Editing a nanobody against a bacterial ATPase

The target is an ATPase with chaperone activity from Pseudomonadota, possibly a single domain of it: MSIDNQIEPPQSFMAMYMTPGRDRPNAPQDVVLARYEQCEDVATILAEQAQTLAFKENLSENEVLKRCYQGMLTDAADFNEKEALWVACRLAELLGWDPPSLG

The starting binder is this nanobody: EVQLVESGGGVVQPGGSLRLSCAASGFRGPPVFSYWYRQAAGIERELIASISIRGRTYYVDSVKGRFTISRDNSENTMYLQMNSLRAEDTGLYYCAALIIYSDSLDLYKYWGQGTLVTVSS

Co-folded model of the target and the binder:
């Protein structure tokens, strides 16, 4: 029977902890998992609220994604830019939206 | 305004137990995440436990099986039950909470002032 790997972070998240050209993460597994679970939960909760905000304020999908990205960076000590970008992309994926354009 | 106030710290012998409380006020809704951090002398504050609004918990290995984080949304209070305490658990314990404001999607993390736990014989 295959091992269930539901707790393993997706490759898009693991990339934040990879040295170019190497397959091994540059941080302990429990650290990576903890950060992944927090980022995934943020994305999930934002997805519940993002469509309502977009509708109520007549915002484009990209503007909502930009607000989520910027909102995560107001406390840089706890979420870095790579994590904030990952969450914005994950939020777009959850909602079926195009990836964010944050430039 | 938003405030987090920890209580329940004190002096306890190795093998003993303590229950920390974190009372929250001024929140516009339940936190998305609630956290306990620990800071031992001379080192950076470290996350030791968290609980999401959906009930998902995380513990660092050094406290797993000994500490339990919980939350009572009706009292706007978070708890850390600490059992089988060891000398290395000595430190200043902070609660923290992450809020998502639904009208803006802004994220804010709020911190308490800390409560001291001393594990000594």
């Amino acid at each position: 029977m295959s091992i269930d790997n539901q707790i393993e972070p997706p490759q898009s998240f693991m990339a934040m902890y990879m040295t170019p050209g190497r397959d091994r993460p540059n941080a302990p597994q429990d650290v990576v998992l903890a950060r992944y679970e927090q980022c995934e939960d943020v994305a999930t909760i934002l997805a519940e609220q993002a469509q309502t905000l977009a509708f109520k304020e007549n915002l484009s999908e990209n503007e909502v994604l930009k607000r989520c990205y910027q909102g995560m960076l107001t406390d840089a000590a706890d979420f870095n830019e790579k994590e904030a970008l990952w969450v914005a992309c994950r939020l777009a994926e959850l909602l079926g939206w195009d990836p964010p354009s944050l430039g | 305004e938003v405030q987090l106030v920890e209580s329940g710290g004190g002096v306890v012998q190795p093998g003993g137990s303590l229950r920390l409380s974190c009372a929250a006020s001024g929140f516009r809704g339940p936190p998305v995440f609630s956290y306990w951090y620990r800071q031992a002398a001379g080192i950076e504050r470290e996350l030791i436990a968290s609980i999401s609004i959906r009930g998902r918990t995380y513990y660092v290995d050094s406290v797993k099986g000994r500490f339990t984080i919980s939350r009572d949304n009706s009292e706007n209070t978070m708890y850390l039950q600490m059992n089988s305490l060891r000398a290395e658990d000595t430190g200043l314990y902070y609660c923290a909470a992450l809020i998502i404001y639904s009208d803006s999607l802004d994220l804010y993390k709020y911190w308490g002032q800390g409560t001291l736990v001393t594990v000594s014989s």

The site is mostly helical. It combines acidic target residues (Glu37, Asp41) and hydrophobic ones (Val42, Ile45, Leu46, Leu53, Met72) with a loop spanning Thr74 to Phe79. Numbering is sequential along each chain, with no antibody scheme. All structures and outcomes here come from a model, and none has been checked in the lab.

Each mutant edits the binder's best version so far, called the reference, and is compared with it.

What does Y35F+K109P do? Tyr35 in CDR1 grazes target Gln38, and Lys109 in CDR3 forms a salt bridge with target Asp78.

Prediction: binding is expected to be much weaker, and the start remains the reference. No reliable pose emerges, but proline removes both a charge and a backbone NH, and may distort CDR3.

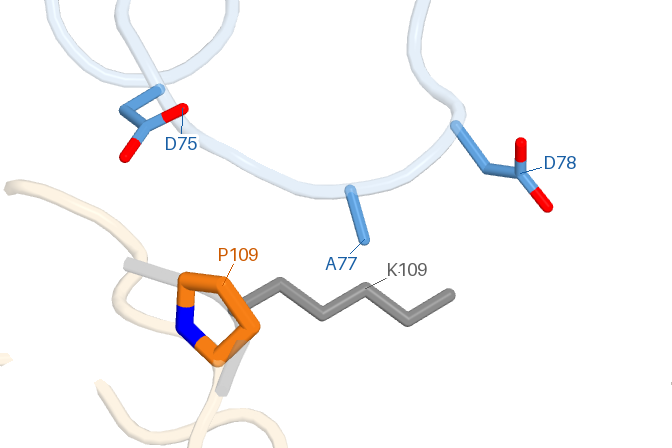
K109P beside target Asp75, Ala77 and Asp78, with the old side chain gray, the new one orange and the target's residues blue. Here and below, any dashes link polar atoms that lie close in one sampled model; the description keeps to bonds found in a majority of the models.

How about R54E+Y58A? In CDR2, Arg54 rests on target Thr44, and Tyr58 on target Ala34.

Prediction: modelled binding is about the same, so neither edit is kept. Glu54 has no lasting contact, and Ala58 meets target Met1. Neither original side chain seems essential.

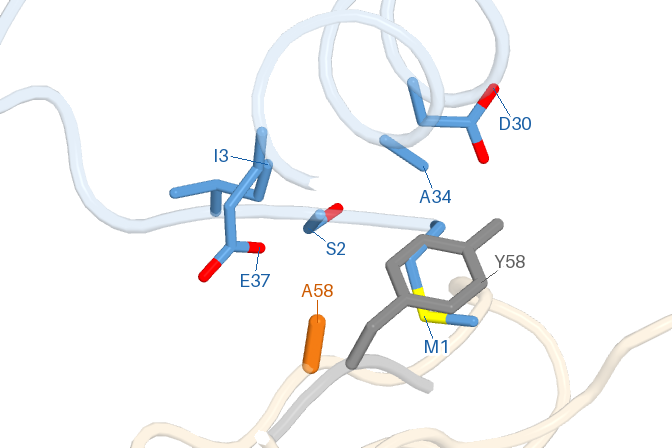
Y58A near target Met1, Ala34 and Glu37.

What follows from D103Y+L107Y? In CDR3, Asp103 brushes target Leu53, while Leu107 lies against target Gly71 and Met72 and makes a backbone hydrogen bond to Thr74.

Prediction: the mutant is less likely to bind, by the model. Its placement is uncertain, though a ring at 107 may be too bulky so near the target backbone.

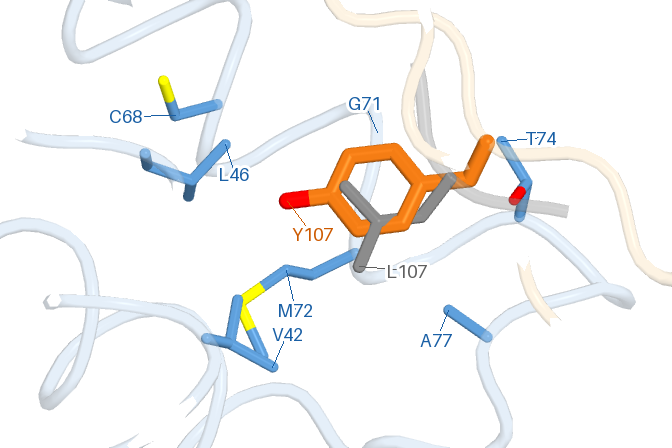
L107Y near target Gly71, Met72 and Thr74.

How does Y58D+L105E+K109Q fare? Tyr58 touches target Ala34, and Lys109 pairs with target Asp78. Leu105 in CDR3 nestles among target Leu46, Leu53 and Cys68.

Prediction: this is expected to be a far weaker binder, with no dependable pose. Burying a charge at 105 is a plausible cost, though the other edits may contribute.

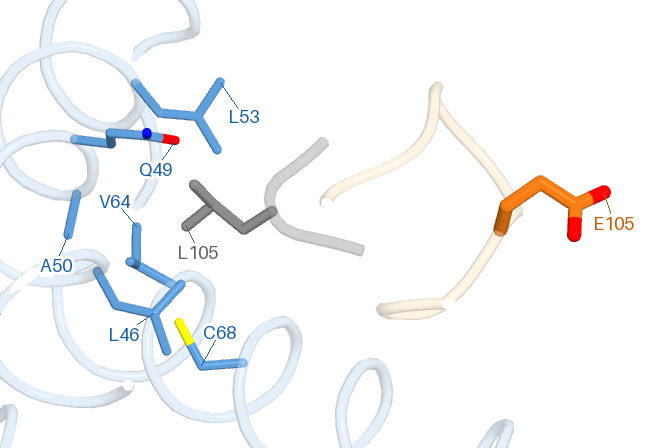
L105E, laid onto the earlier design's pose, among target Leu46, Leu53 and Cys68.

And Y58I+L105Y? Again, Tyr58 starts on target Ala34, and Leu105 on target Leu46, Leu53 and Cys68.

Prediction: computed binding hardly changes, and the reference stays. Ile58 touches target Ala34 and Glu37. Tyr105 keeps leucine's partners, adds target Val64 and Arg67, and hydrogen-bonds to the target backbone at Leu46 and Ala50. However, binder Leu98 leaves target Phe79 and binder Ile100 leaves target Ile45, perhaps cancelling the gains.

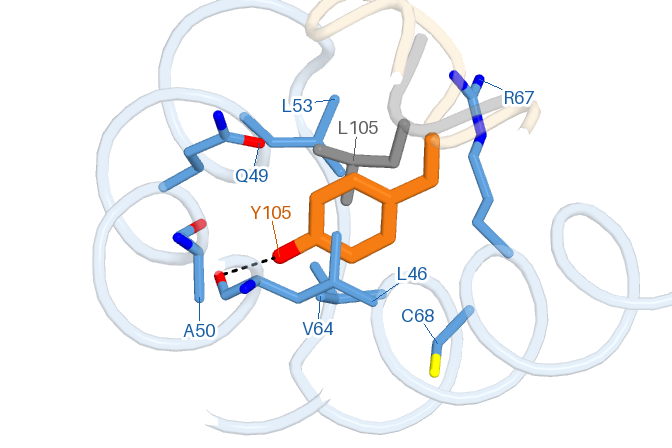
L105Y among target Leu46, Ala50, Leu53, Val64 and Arg67.

What happens with Y35H+R56K? Tyr35 skims target Gln38, while Arg56 in CDR2 lies along target Glu37 and forms a salt bridge with Asp41.

Prediction: modelled binding is weaker, and the pose is unresolved. Lysine keeps the charge, so arginine's reach and broad hydrogen-bonding tip may matter, or the cost may lie at 35.

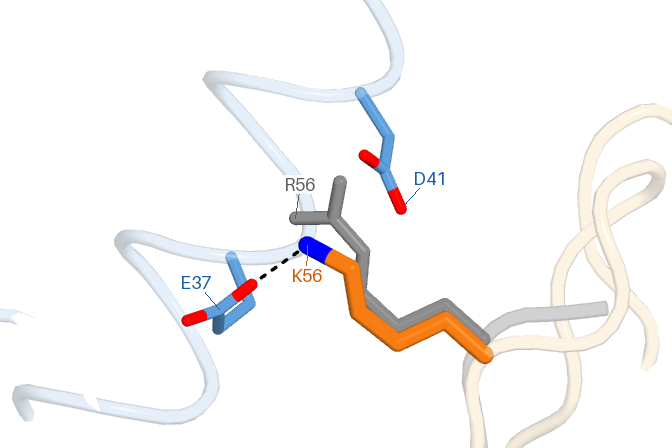
R56K beside target Glu37 and Asp41.

Where does L107V+K109T lead? Leu107 contacts target Gly71, Met72 and Thr74, and Lys109 bridges to target Asp78.

Prediction: a weaker binder is expected. Shortening two nearby side chains together might loosen CDR3's hold, but there is no trustworthy pose to confirm it.

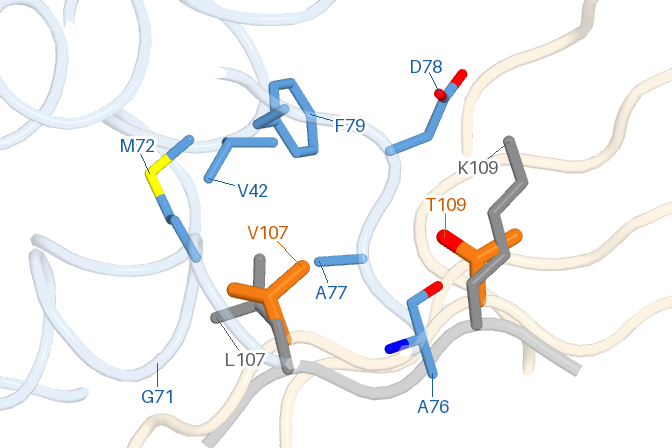
L107V+K109T near target Gly71, Met72 and Asp78.

What about R54T+L107R? Arg54 leans on target Thr44, and Leu107 on target Gly71 and Met72.

Prediction: by the model, this mutant is far less likely to bind, and it finds no settled position. Since Arg54 has seemed dispensable, the likelier cause is a long, charged side chain on the nonpolar surface under 107.

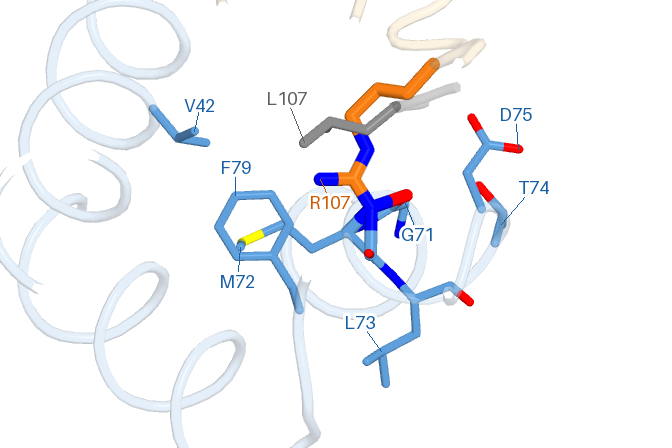
L107R near target Val42, Met72 and Phe79.

What comes of D103Q+L105Q+L107I? Asp103 lightly touches target Leu53, Leu105 sits in the patch around target Leu46, and Leu107 covers target Gly71 and Met72.

Prediction: computed binding weakens, with no clear pose. Polar glutamine probably suits the hydrophobic patch poorly, although its effect is not isolated.

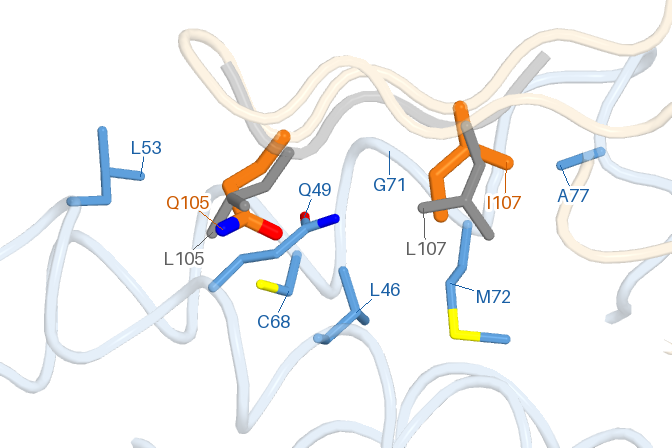
L105Q+L107I near target Leu46, Leu53, Cys68 and Met72.

What is the effect of R54N+Y58R+K109T? Arg54 sits against target Thr44 and Tyr58 against target Ala34, while Lys109 pairs with target Asp78.

Prediction: modelled binding stays roughly level, and the reference is unchanged. Asn54 has no stable partner, and binder Phe33 loses target Val42. Arg58 forms a salt bridge with target Glu37, and Thr109 hydrogen-bonds to target Ala76, backbone to backbone. These gains may offset the lost lysine bridge.

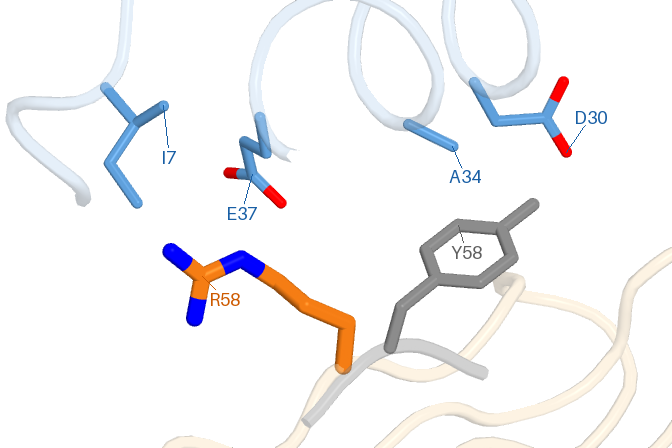
Y58R near target Asp30, Ala34 and Glu37.

How does F33N+Y58W+D103K compare? Phe33 in CDR1 lies across target Gln38, Asp41 and Val42. Tyr58 meets target Ala34, and Asp103 grazes target Leu53.

Prediction: the model finds it about as likely to bind, and the edits are set aside. Asn33 retains only target Gln38, Trp58 stays on target Ala34, and Lys103 remains peripheral. Binder Val32 picks up target Val42, possibly compensating for the lost ring.

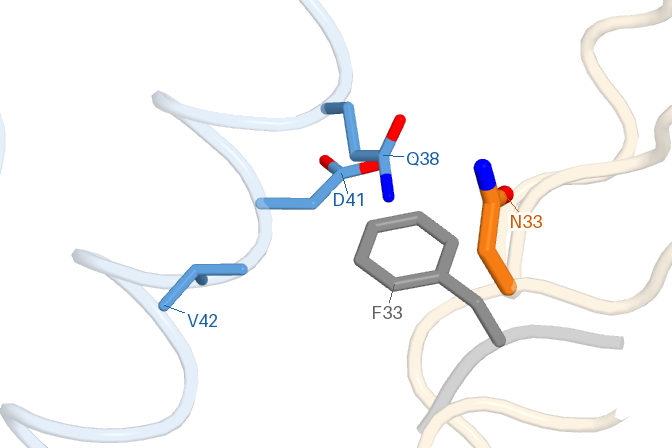
F33N beside target Gln38, Asp41 and Val42.

And R56F+S104A+D106G? Arg56 contacts target Glu37 and bridges to Asp41. In CDR3, Ser104 skims target Arg67, and Asp106 brushes target Gly71.

Prediction: computed binding is weaker, and the placement is unreliable. Phenylalanine cannot pair with the target's acidic residues, which probably matters more than the two peripheral edits.

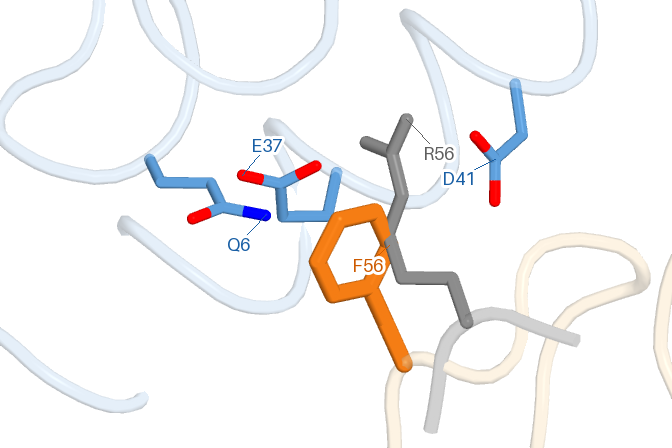
R56F beside target Glu37 and Asp41.

What does V32F+Y35L+Y101R bring? Val32 in CDR1 rests on target Ile45, Tyr35 grazes target Gln38, and Tyr101 in CDR3 has no regular target partner.

Prediction: it is expected to be a weaker binder. A ring at 32 could crowd the target helix, but without a firm pose the cause remains open.

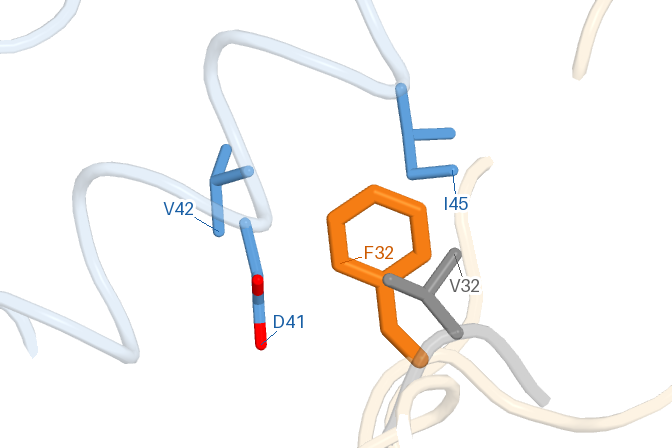
V32F near target Asp41, Val42 and Ile45.

How does S104Y+L105I turn out? Ser104 just reaches target Arg67, and Leu105 lies among target Leu46, Leu53 and Cys68.

Prediction: the model rates it less likely to bind and cannot place it securely. Isoleucine is still hydrophobic, so its branching near the backbone, or the added bulk at 104, may be responsible.

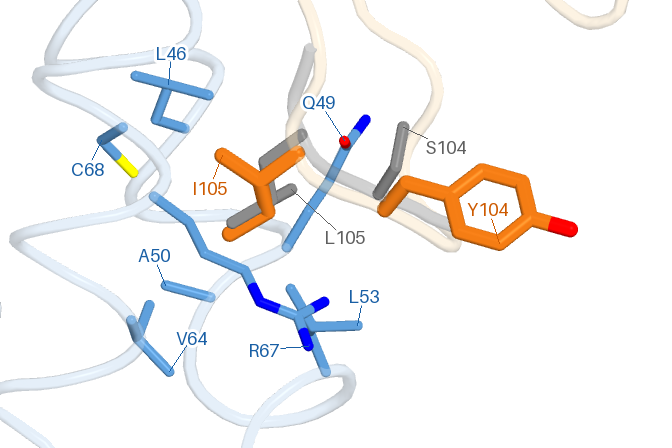
S104Y+L105I near target Leu46, Leu53, Arg67 and Cys68.

What about P30I+F33T? In CDR1, Pro30 has no lasting target contact, while Phe33 covers target Gln38, Asp41 and Val42.

Prediction: modelled binding is stronger, and this mutant replaces the start as the reference. Ile30 reaches target Ile45 and Gln49. Thr33 only brushes target Gln38, and binder Ile53 slips off target Ile45. New hydrophobic contact at 30, or a loop freed of a proline, may explain the gain, but neither edit is tried alone.

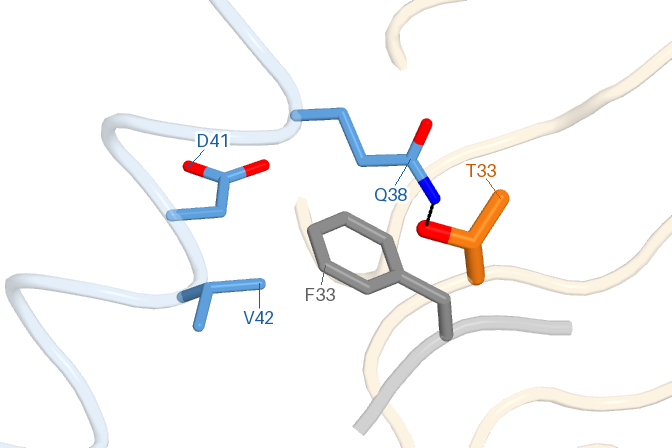
F33T beside target Gln38, Asp41 and Val42.

Where does P31I+Y58R+L107V lead? In the new reference, Pro31 in CDR1 has no stable target partner, and Tyr58 touches target Ala34. Leu107 lies on target Val42, Gly71, Met72 and Phe79, with backbone hydrogen bonds to Gly71 and Thr74.

Prediction: a stronger binder is expected, and all three edits are kept. Ile31 still lacks a partner. Arg58 keeps target Ala34 and adds a salt bridge to Glu37, while Val107 preserves both hydrogen bonds and touches target Gly71, Met72 and Ala77. Binder Tyr108 gains target Thr74, binder Leu105 trades target Cys68 for Gln49, and binder Ile30 leaves target Gln49. Framework Asp61 also no longer sits near the like-charged target Asp30. Better charge matching may help, but Y58R and L107V each appeared earlier in a mutant that did not improve, so the benefit probably depends on the combination.

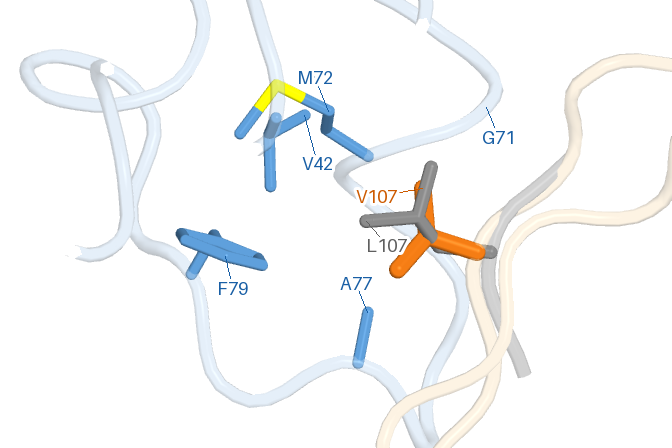
L107V near target Gly71, Met72 and Ala77.

The best design carries P30I+P31I+F33T+Y58R+L107V. Its predicted binding is far stronger than the start's, with moderate confidence in the modelled interface. Its sequence is: EVQLVESGGGVVQPGGSLRLSCAASGFRGIIVTSYWYRQAAGIERELIASISIRGRTRYVDSVKGRFTISRDNSENTMYLQMNSLRAEDTGLYYCAALIIYSDSLDVYKYWGQGTLVTVSS

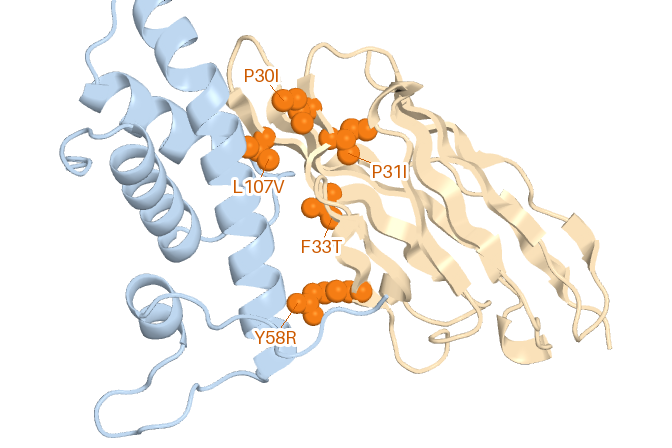
The final complex, with the target pale blue, the binder pale orange and the side chains changed from the start as orange spheres.

Against this target, the predictions favor hydrophobic contact bordered by positive charge. Aliphatic side chains at binder positions 30, 32, 53 and 100 cover the patch around target Ile45, and binder Leu98 meets target Phe79. Position 105 suits leucine, with tyrosine apparently tolerated. Position 107 suits leucine or, in the right setting, valine, with its backbone bonded to target Gly71 and Thr74. Binder Thr33 and Tyr35 supply hydrogen bonds to target Gln38.

Among the charges, binder Arg56 and Arg58 pair with target Glu37, binder Lys109 with target Asp78, and the more replaceable binder Arg54 with target Asp41. The predictions disfavor glutamate or glutamine at 105, a ring or positive charge at 107, proline at 109, and replacing Tyr35 or Arg56. Each of these warnings is an inference, since every mutant changes more than one residue.